The target is the KH-like domain of the GTPase Der from Flavobacterium johnsoniae.

Target sequence (residues cited without a prefix): QRISTSKFNEYMLKVIEAYPPPAMKGKYVKIKYCMQLPTQTPQFVFFANLPQYVKEPYKRYLENKIRDNWDFAGVPIDIYIREK

Starting antibody Fv (heavy chain H: and light chain L:, each numbered sequentially): VH: QVQLVESGGGVVRPGRSLRLSCAASGFTFSKYDMNWVRQAPGKGLEWVAYISNDGSKKYYRDSVKGRFTISRDDSKNTLYLQMNSLRTEDTAVYYCARAPEAYYGEDDFKDVLDVWGLGTTVTVSS VL: DIVMTQSPLSLSVTPGEPASISCRSSQSVENRNGVDFLDWYLQKPGHSPQLLIYLGWVRASGVPDRFSGSGSGTEYTLKISRVEAEDVGVYYCMQSIKYPPTFGQGTKLEIK

Predicted structure:
Amino acid sequence: QRISTSKFNEYMLKVIEAYPPPAMKGKYVKIKYCMQLPTQTPQFVFFANLPQYVKEPYKRYLENKIRDNWDFAGVPIDIYIREK
Amino acid sequence: QVQLVESGGGVVRPGRSLRLSCAASGFTFSKYDMNWVRQAPGKGLEWVAYISNDGSKKYYRDSVKGRFTISRDDSKNTLYLQMNSLRTEDTAVYYCARAPEAYYGEDDFKDVLDVWGLGTTVTVSS
Amino acid sequence: DIVMTQSPLSLSVTPGEPASISCRSSQSVENRNGVDFLDWYLQKPGHSPQLLIYLGWVRASGVPDRFSGSGSGTEYTLKISRVEAEDVGVYYCMQSIKYPPTFGQGTKLEIK
């Protein structure tokens, strides 16, 4: 299943706004854009200003929200955080 | 197996026409934007034309506008390039190439060419 | 049109050694969202081009992890951590941020 970038951003950016990544050392992690990569397995990239501060619990939160809205039952999901 | 196979190349004199075909298999052709890319002998790659998955958008490099027409027939899983008024500088191997599925086709994956055909040779000489 | 300039145009590498190819664009190929519309293709001798890297850094399916892409804006780099004999061919960068999409002039990689 492939998700349009516009629909993915519409849902996920609201998810992130509702529960943002924890601030680290007085700096806020911002995720401004995201997309599904055109790969055989589901792979998603989120663009963040400080990707090193997006830790595994937050990546699990993102994965869970993806699975809440789209059916990937039984399929591993990969999440990448890239600096931008 | 995802595959693209071109045909219709040949040797022609300047001013003549050729029609290239690209047969697609192993994927749902109607969901994908398609491109033609060419390569002159011993030279680099040059984009030629684009058609959207529903056929509603077509773009051409300036040097072929008005002479070449890209089209598709989704019932035959086939992409076409009608080449009229051929010139010696059109001599090249012509490749058809697939862009990613249209769901990504806003700004993010346009003209990423993830599958290429085998190529068909067009020689325009007097 | 956006001009893509590759450097070097030819590269001769000892097997097992790294290789690096740069690609410079006359205008930014990164959009306002930070997406890099910069792809890398390899054309092995006698073959059609094949997608190697897209979006500046994403490896296409089946591409070994010794290939990596990096860069932003107007400068992009393809690196091969350990060159193997099967890596011989011509490497092209391509931008797709504006029509017409344009390719670099190519970098021929050969084995010493």

All structures and binding effects described here are computed predictions, not measurements.

## Variant 1: H:Tyr103Leu

With H:Tyr103Leu, binding is expected to increase greatly over the starting design. In CDR-H3, leucine lies against target Arg2 and Ser4 just as tyrosine does. Nearby, H:Glu106 gains a hydrogen bond to Thr5 and H:Phe109 reaches Arg2, so the smaller side chain may let the whole loop settle more closely. This variant becomes the template, the best design so far and the basis for further mutations.

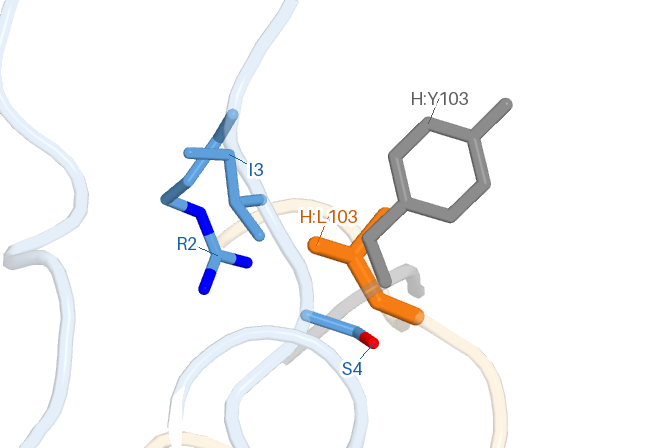
H:Tyr103Leu beside target Arg2, Ile3 and Ser4, with the old side chain gray, the new one orange and the target residues blue. Throughout, dashed lines are the polar contacts of just the one model drawn; only those that persist from model to model count as bonds in the text.

## Variant 2: H:Pro100Gln

With H:Pro100Gln in place, the binder is predicted to underperform the template by a wide margin. Either residue touches target Pro38, but further along CDR-H3, H:Leu103 leaves Arg2 and Ser4 for Met35, while H:Asp108 loses Met35. Proline restricts the backbone, and that stiffness probably keeps the rest of the loop in position.

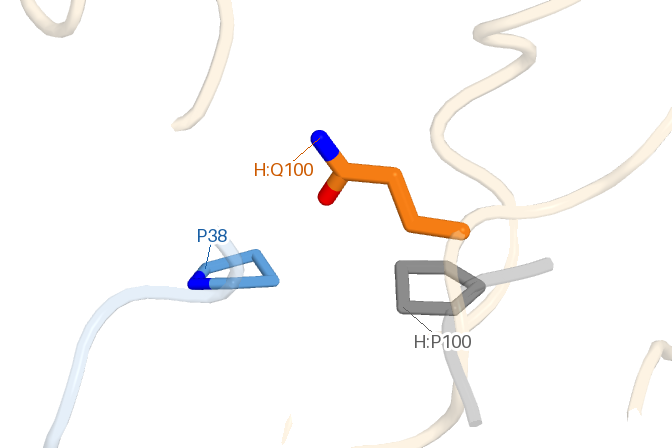
H:Pro100Gln next to target Pro38.

## Variant 3: L:Val35Ile

Modelling L:Val35Ile suggests much poorer binding than the template's. This CDR-L1 position meets target Tyr33, Met35 and Phe47 with either side chain, and the only loss is the hydrogen bond from H:Glu106 to Thr5. The extra carbon may crowd a snug hydrophobic site, though the contacts do not fully explain so large a drop.

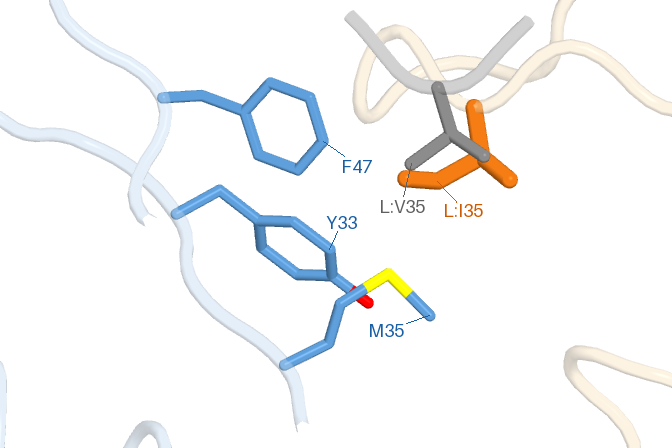
L:Val35Ile with target Tyr33, Met35 and Phe47.

## Variant 4: H:Gly105Leu and L:Tyr54Trp

The mutations are H:Gly105Leu and L:Tyr54Trp, and the predicted hold on the target is far looser. In the template, H:Gly105 in CDR-H3 has no lasting target contact, and the framework residue L:Tyr54 rests against Pro38. The variant cannot be placed reliably on the target, so its contacts are unknown. Both mutations add bulk, and either could be responsible.

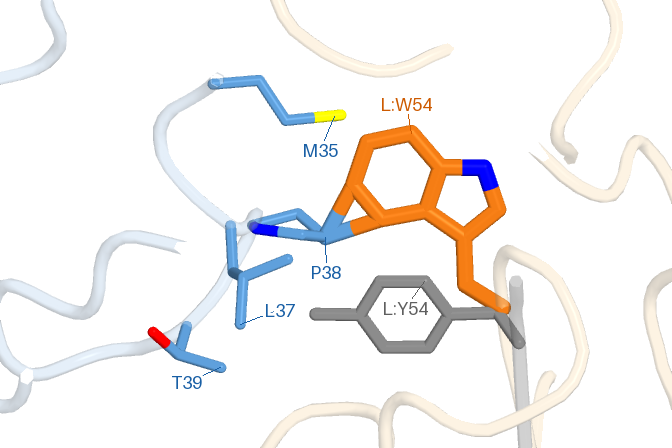
L:Tyr54Trp near target Met35, Leu37, Pro38 and Thr39.

## Variant 5: L:Arg32Glu

Once L:Arg32Glu is introduced, binding is expected to increase relative to the template. The arginine in CDR-L1 makes no consistent contact, whereas the glutamate forms a backbone hydrogen bond with target Lys84. L:Glu30 gives up its salt bridge to that lysine. Replacing a positive charge with a negative one plausibly makes the loop a better neighbour for Lys84. The mutation joins H:Tyr103Leu in the template.

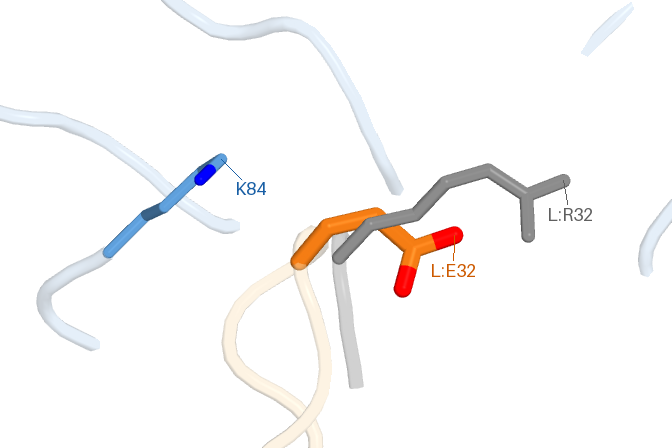
L:Arg32Glu beside target Lys84.

## Variant 6: H:Glu106Tyr

Carrying H:Glu106Tyr, the binder falls short of the template in predicted binding. The CDR-H3 glutamate forms a salt bridge with target Arg2 and hydrogen bonds to Thr5, including its backbone. Tyrosine still leans on Thr5 but makes none of these polar links, which suggests that the site favors a carboxylate.

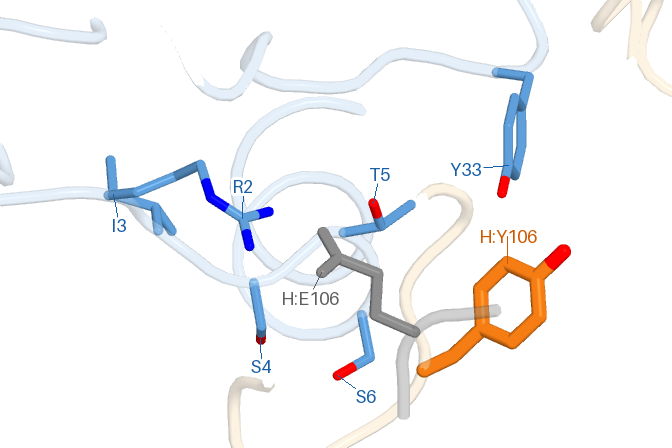
H:Glu106Tyr with target Arg2 through Ser6 and Tyr33.

## Variant 7: H:Leu103Tyr

Evaluating H:Leu103Tyr points to much poorer predicted binding. The restored tyrosine touches target Arg2 but not Ser4, and H:Glu106 loses both its Arg2 salt bridge and its bond to the Thr5 backbone. H:Glu101 trades a backbone hydrogen bond to Arg2 for a salt bridge, and L:Glu30 regains Lys84, apparently without compensating. As in variant 1, leucine seems to suit the surrounding loop better than the large ring does.

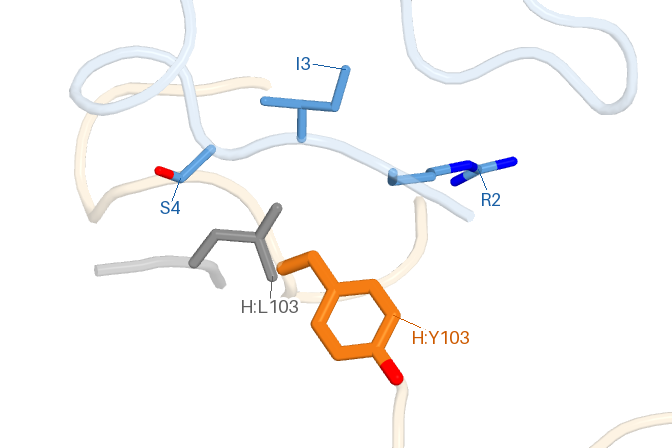
H:Leu103Tyr alongside target Arg2, Ile3 and Ser4.

## Variant 8: H:Glu106Ala

The mutation is H:Glu106Ala, and the computed hold on the target is much looser. Alanine only grazes Ser4 and Thr5, with no salt bridge to Arg2 or hydrogen bonds to Thr5. H:Leu103 also loses Ser4, and H:Phe109 loses Arg2. Alanine may fare worse than tyrosine because it gives up close packing as well as charge.

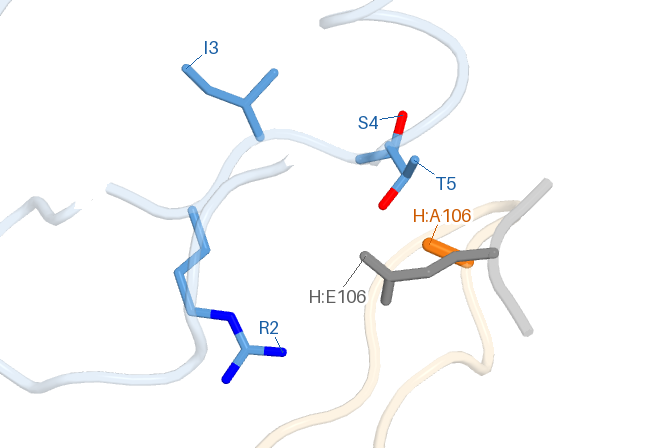
H:Glu106Ala near target Arg2, Ile3, Ser4 and Thr5.

## Variant 9: L:Glu32Arg and L:Val35Leu

When L:Glu32Arg and L:Val35Leu are combined, binding is expected to fall far below the template's. Arginine loses the backbone hydrogen bond to target Lys84, which pairs with L:Glu30 again. Leucine keeps valine's partners, Tyr33, Met35 and Phe47, while H:Asp108 replaces H:Glu106 in packing against Thr5. Undoing a favorable mutation probably costs something, and leucine may fit less well than valine, but their shares cannot be separated.

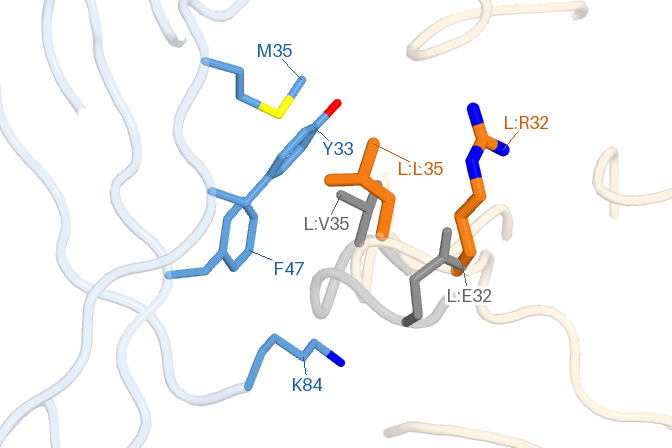
L:Val35Leu and L:Glu32Arg with target Tyr33, Met35, Phe47 and Lys84.

## Variant 10: H:Leu103Thr and H:Phe109Gly

With H:Leu103Thr and H:Phe109Gly in place, the binder is predicted to trail the template badly. In the template, these CDR-H3 residues between them cover target Arg2, Ser4, Met35 and Pro38. No dependable bound arrangement emerges for the variant. Loss of hydrophobic surface is a likely cause, although neither mutation can be singled out.

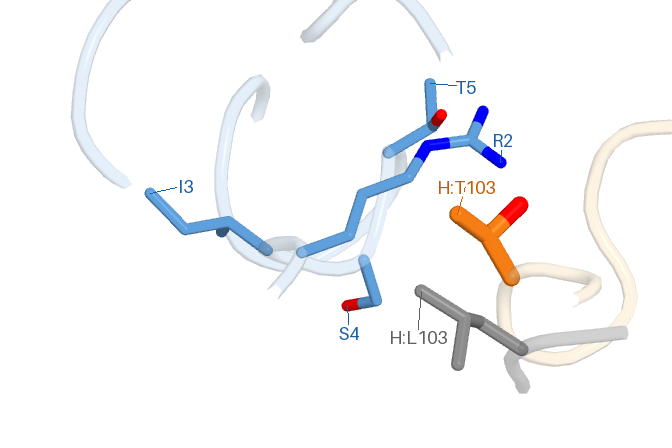
H:Leu103Thr beside target Arg2, Ile3, Ser4 and Thr5.

## Variant 11: L:Asn33Asp

Modelling L:Asn33Asp suggests poorer binding to the target. The similarly shaped aspartate stays against target Tyr33, but L:Glu32 loses its backbone bond to Lys84, L:Glu30 regains its salt bridge there, and L:Trp57 parts from Tyr80. Another negative charge in an already acidic CDR-L1 may shift the loop.

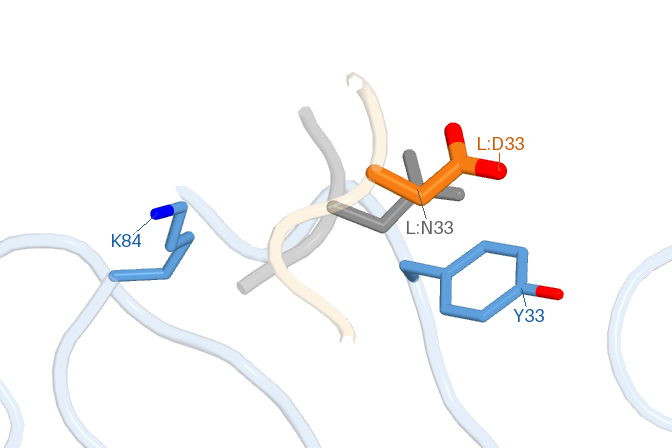
L:Asn33Asp with target Tyr33 and Lys84.

## Variant 12: H:Glu101Met

The mutation is H:Glu101Met, and the predicted grip on the target is far weaker. This CDR-H3 position makes a backbone hydrogen bond with Arg2 both before and after, so the contacts do not explain the result. One possibility is that glutamate's charge attracts the arginine even without a direct salt bridge.

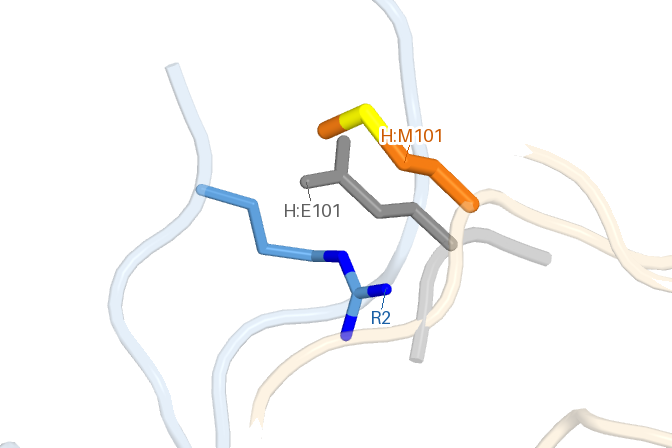
H:Glu101Met next to target Arg2.

## Variant 13: H:Phe109Ala

Once H:Phe109Ala is made, binding is expected to decrease sharply relative to the template. The phenyl ring spans target Arg2, Met35 and Pro38, while alanine keeps no stable contact. H:Leu103 also loses Ser4, and H:Glu106 loses its links to Arg2 and the Thr5 backbone. New salt bridges from L:Glu30 and L:Asp36 to Lys84 do not make up the difference. The ring appears both to cover hydrophobic surface and to brace CDR-H3.

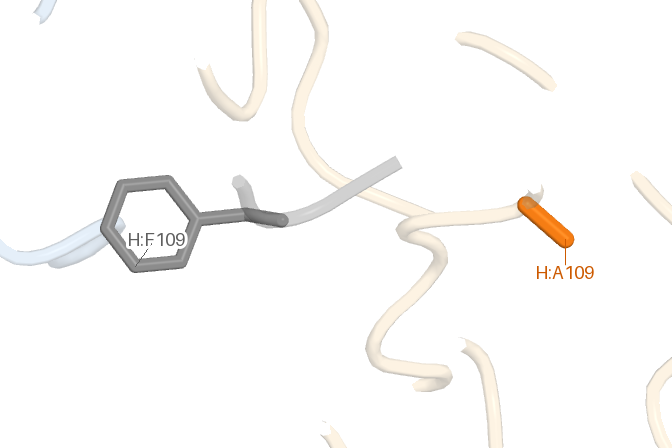
H:Phe109Ala with the old binder laid onto the new pose, and no target residue close enough to be drawn.

## Variant 14: H:Glu106Asp and L:Glu30Gln

With H:Glu106Asp and L:Glu30Gln in place, the binder is predicted to outperform the template. Aspartate keeps the salt bridge to target Arg2 and a hydrogen bond to Thr5, though not the backbone bond or the packing there. In CDR-L1, glutamine brushes Glu83, where glutamate has no regular partner. H:Phe109 gains Leu37, and L:Glu32 loses its bond to Lys84. The shorter acid may draw CDR-H3 closer, but the gain could come from either mutation. Both enter the template.

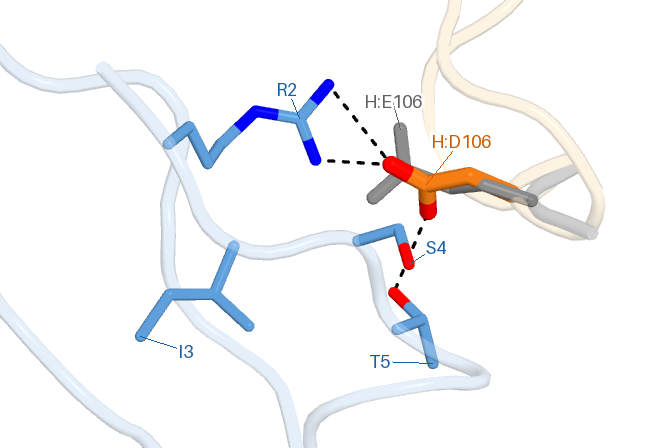
H:Glu106Asp with target Arg2, Ile3, Ser4 and Thr5.

## Variant 15: L:Trp57Gln

The calculation for L:Trp57Gln suggests poorer binding than the new template's. The CDR-L2 tryptophan lies across Val45, Tyr80 and Arg82 on the target's strands, and glutamine retains only Arg82. H:Tyr104 gains a backbone hydrogen bond to Ser4, which H:Asp106 now also touches, but these seem not to replace the broad indole surface.

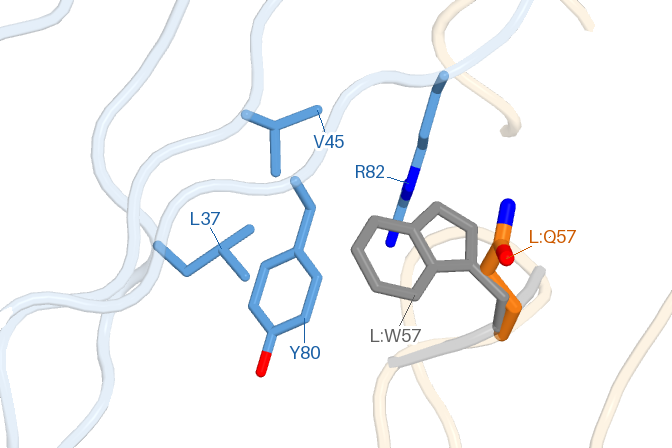
L:Trp57Gln near target Leu37, Val45, Tyr80 and Arg82.

## Variant 16: L:Trp57Tyr

The mutation is L:Trp57Tyr, and the modelled hold on the target is looser. Like glutamine, tyrosine keeps Arg82 and loses Val45 and Tyr80, with the same heavy-chain gains at Ser4. An aromatic ring alone therefore seems insufficient, and the reach of tryptophan's fused rings is probably what matters.

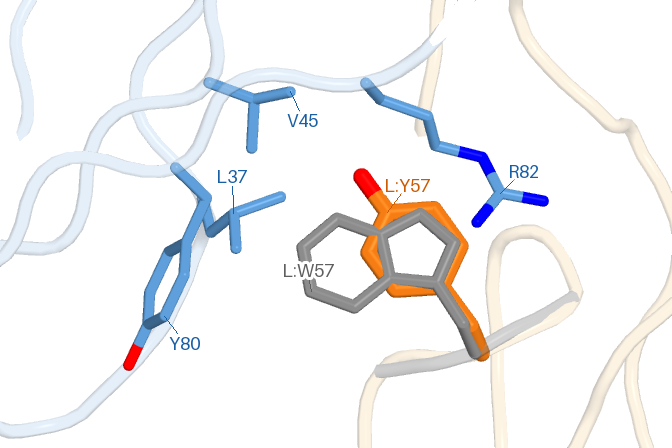
L:Trp57Tyr beside target Leu37, Val45, Tyr80 and Arg82.

## Variant 17: H:Asp106Gly and L:Trp57Met

With H:Asp106Gly and L:Trp57Met together, binding is expected to drop steeply from the template's level. The pair removes the acid that engages target Arg2 and Thr5 and the ring that covers Val45, Tyr80 and Arg82. The resulting complex is too uncertain to assign contacts. Single mutations at these positions suggest that both losses could contribute.

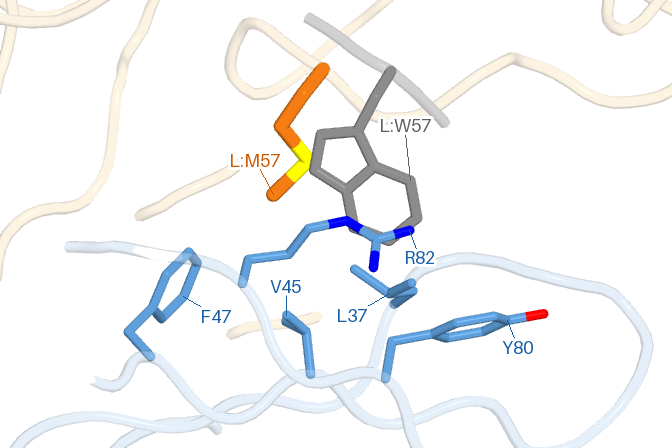
L:Trp57Met with target Leu37, Val45, Phe47, Tyr80 and Arg82.

## Variant 18: L:Ser61Thr

With L:Ser61Thr in place, the binder roughly matches the template in predicted binding. Both small hydroxyl side chains make only glancing contact with target Gln40, so the added methyl group at this CDR-L2 position probably has little to act on. The template keeps serine.

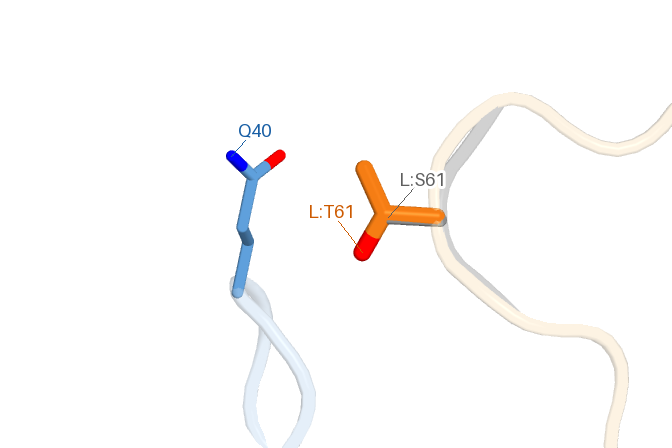
L:Ser61Thr next to target Gln40.

## The overall design and the target's preferences

The best design is variant 14, which carries H:Tyr103Leu, H:Glu106Asp, L:Glu30Gln and L:Arg32Glu. It is predicted to bind far better than the starting design, and its interface is modelled with confidence.

Final sequence: VH: QVQLVESGGGVVRPGRSLRLSCAASGFTFSKYDMNWVRQAPGKGLEWVAYISNDGSKKYYRDSVKGRFTISRDDSKNTLYLQMNSLRTEDTAVYYCARAPEALYGDDDFKDVLDVWGLGTTVTVSS VL: DIVMTQSPLSLSVTPGEPASISCRSSQSVQNENGVDFLDWYLQKPGHSPQLLIYLGWVRASGVPDRFSGSGSGTEYTLKISRVEAEDVGVYYCMQSIKYPPTFGQGTKLEIK

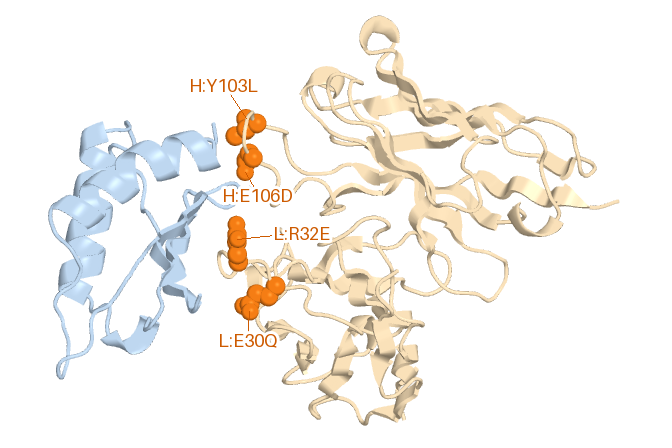
The whole final complex, with the target pale blue, the binder pale orange and the side chains that differ from the start as orange spheres.

Around target Arg2, Ser4 and Thr5, the predictions favor a CDR-H3 with acids at H:101 and H:106, and leucine rather than tyrosine at H:103. The best design has aspartate at H:106, although its advantage over glutamate is seen only together with L:Gln30. Near target Lys84, glutamate is favored over arginine at L:32, but that preference for acid does not extend to L:33, where asparagine does better.

Across the target's hydrophobic face, the predictions favor closely matched shapes: phenylalanine at H:109 reaching from Arg2 over Met35, Leu37 and Pro38, proline at H:100 beside Pro38, valine at L:35 against Tyr33, Met35 and Phe47, and tryptophan at L:57 across Val45, Tyr80 and Arg82. They argue against shrinking H:Phe109 or L:Trp57, enlarging L:Val35, giving up the rigid H:Pro100, or removing the negative charges near Arg2.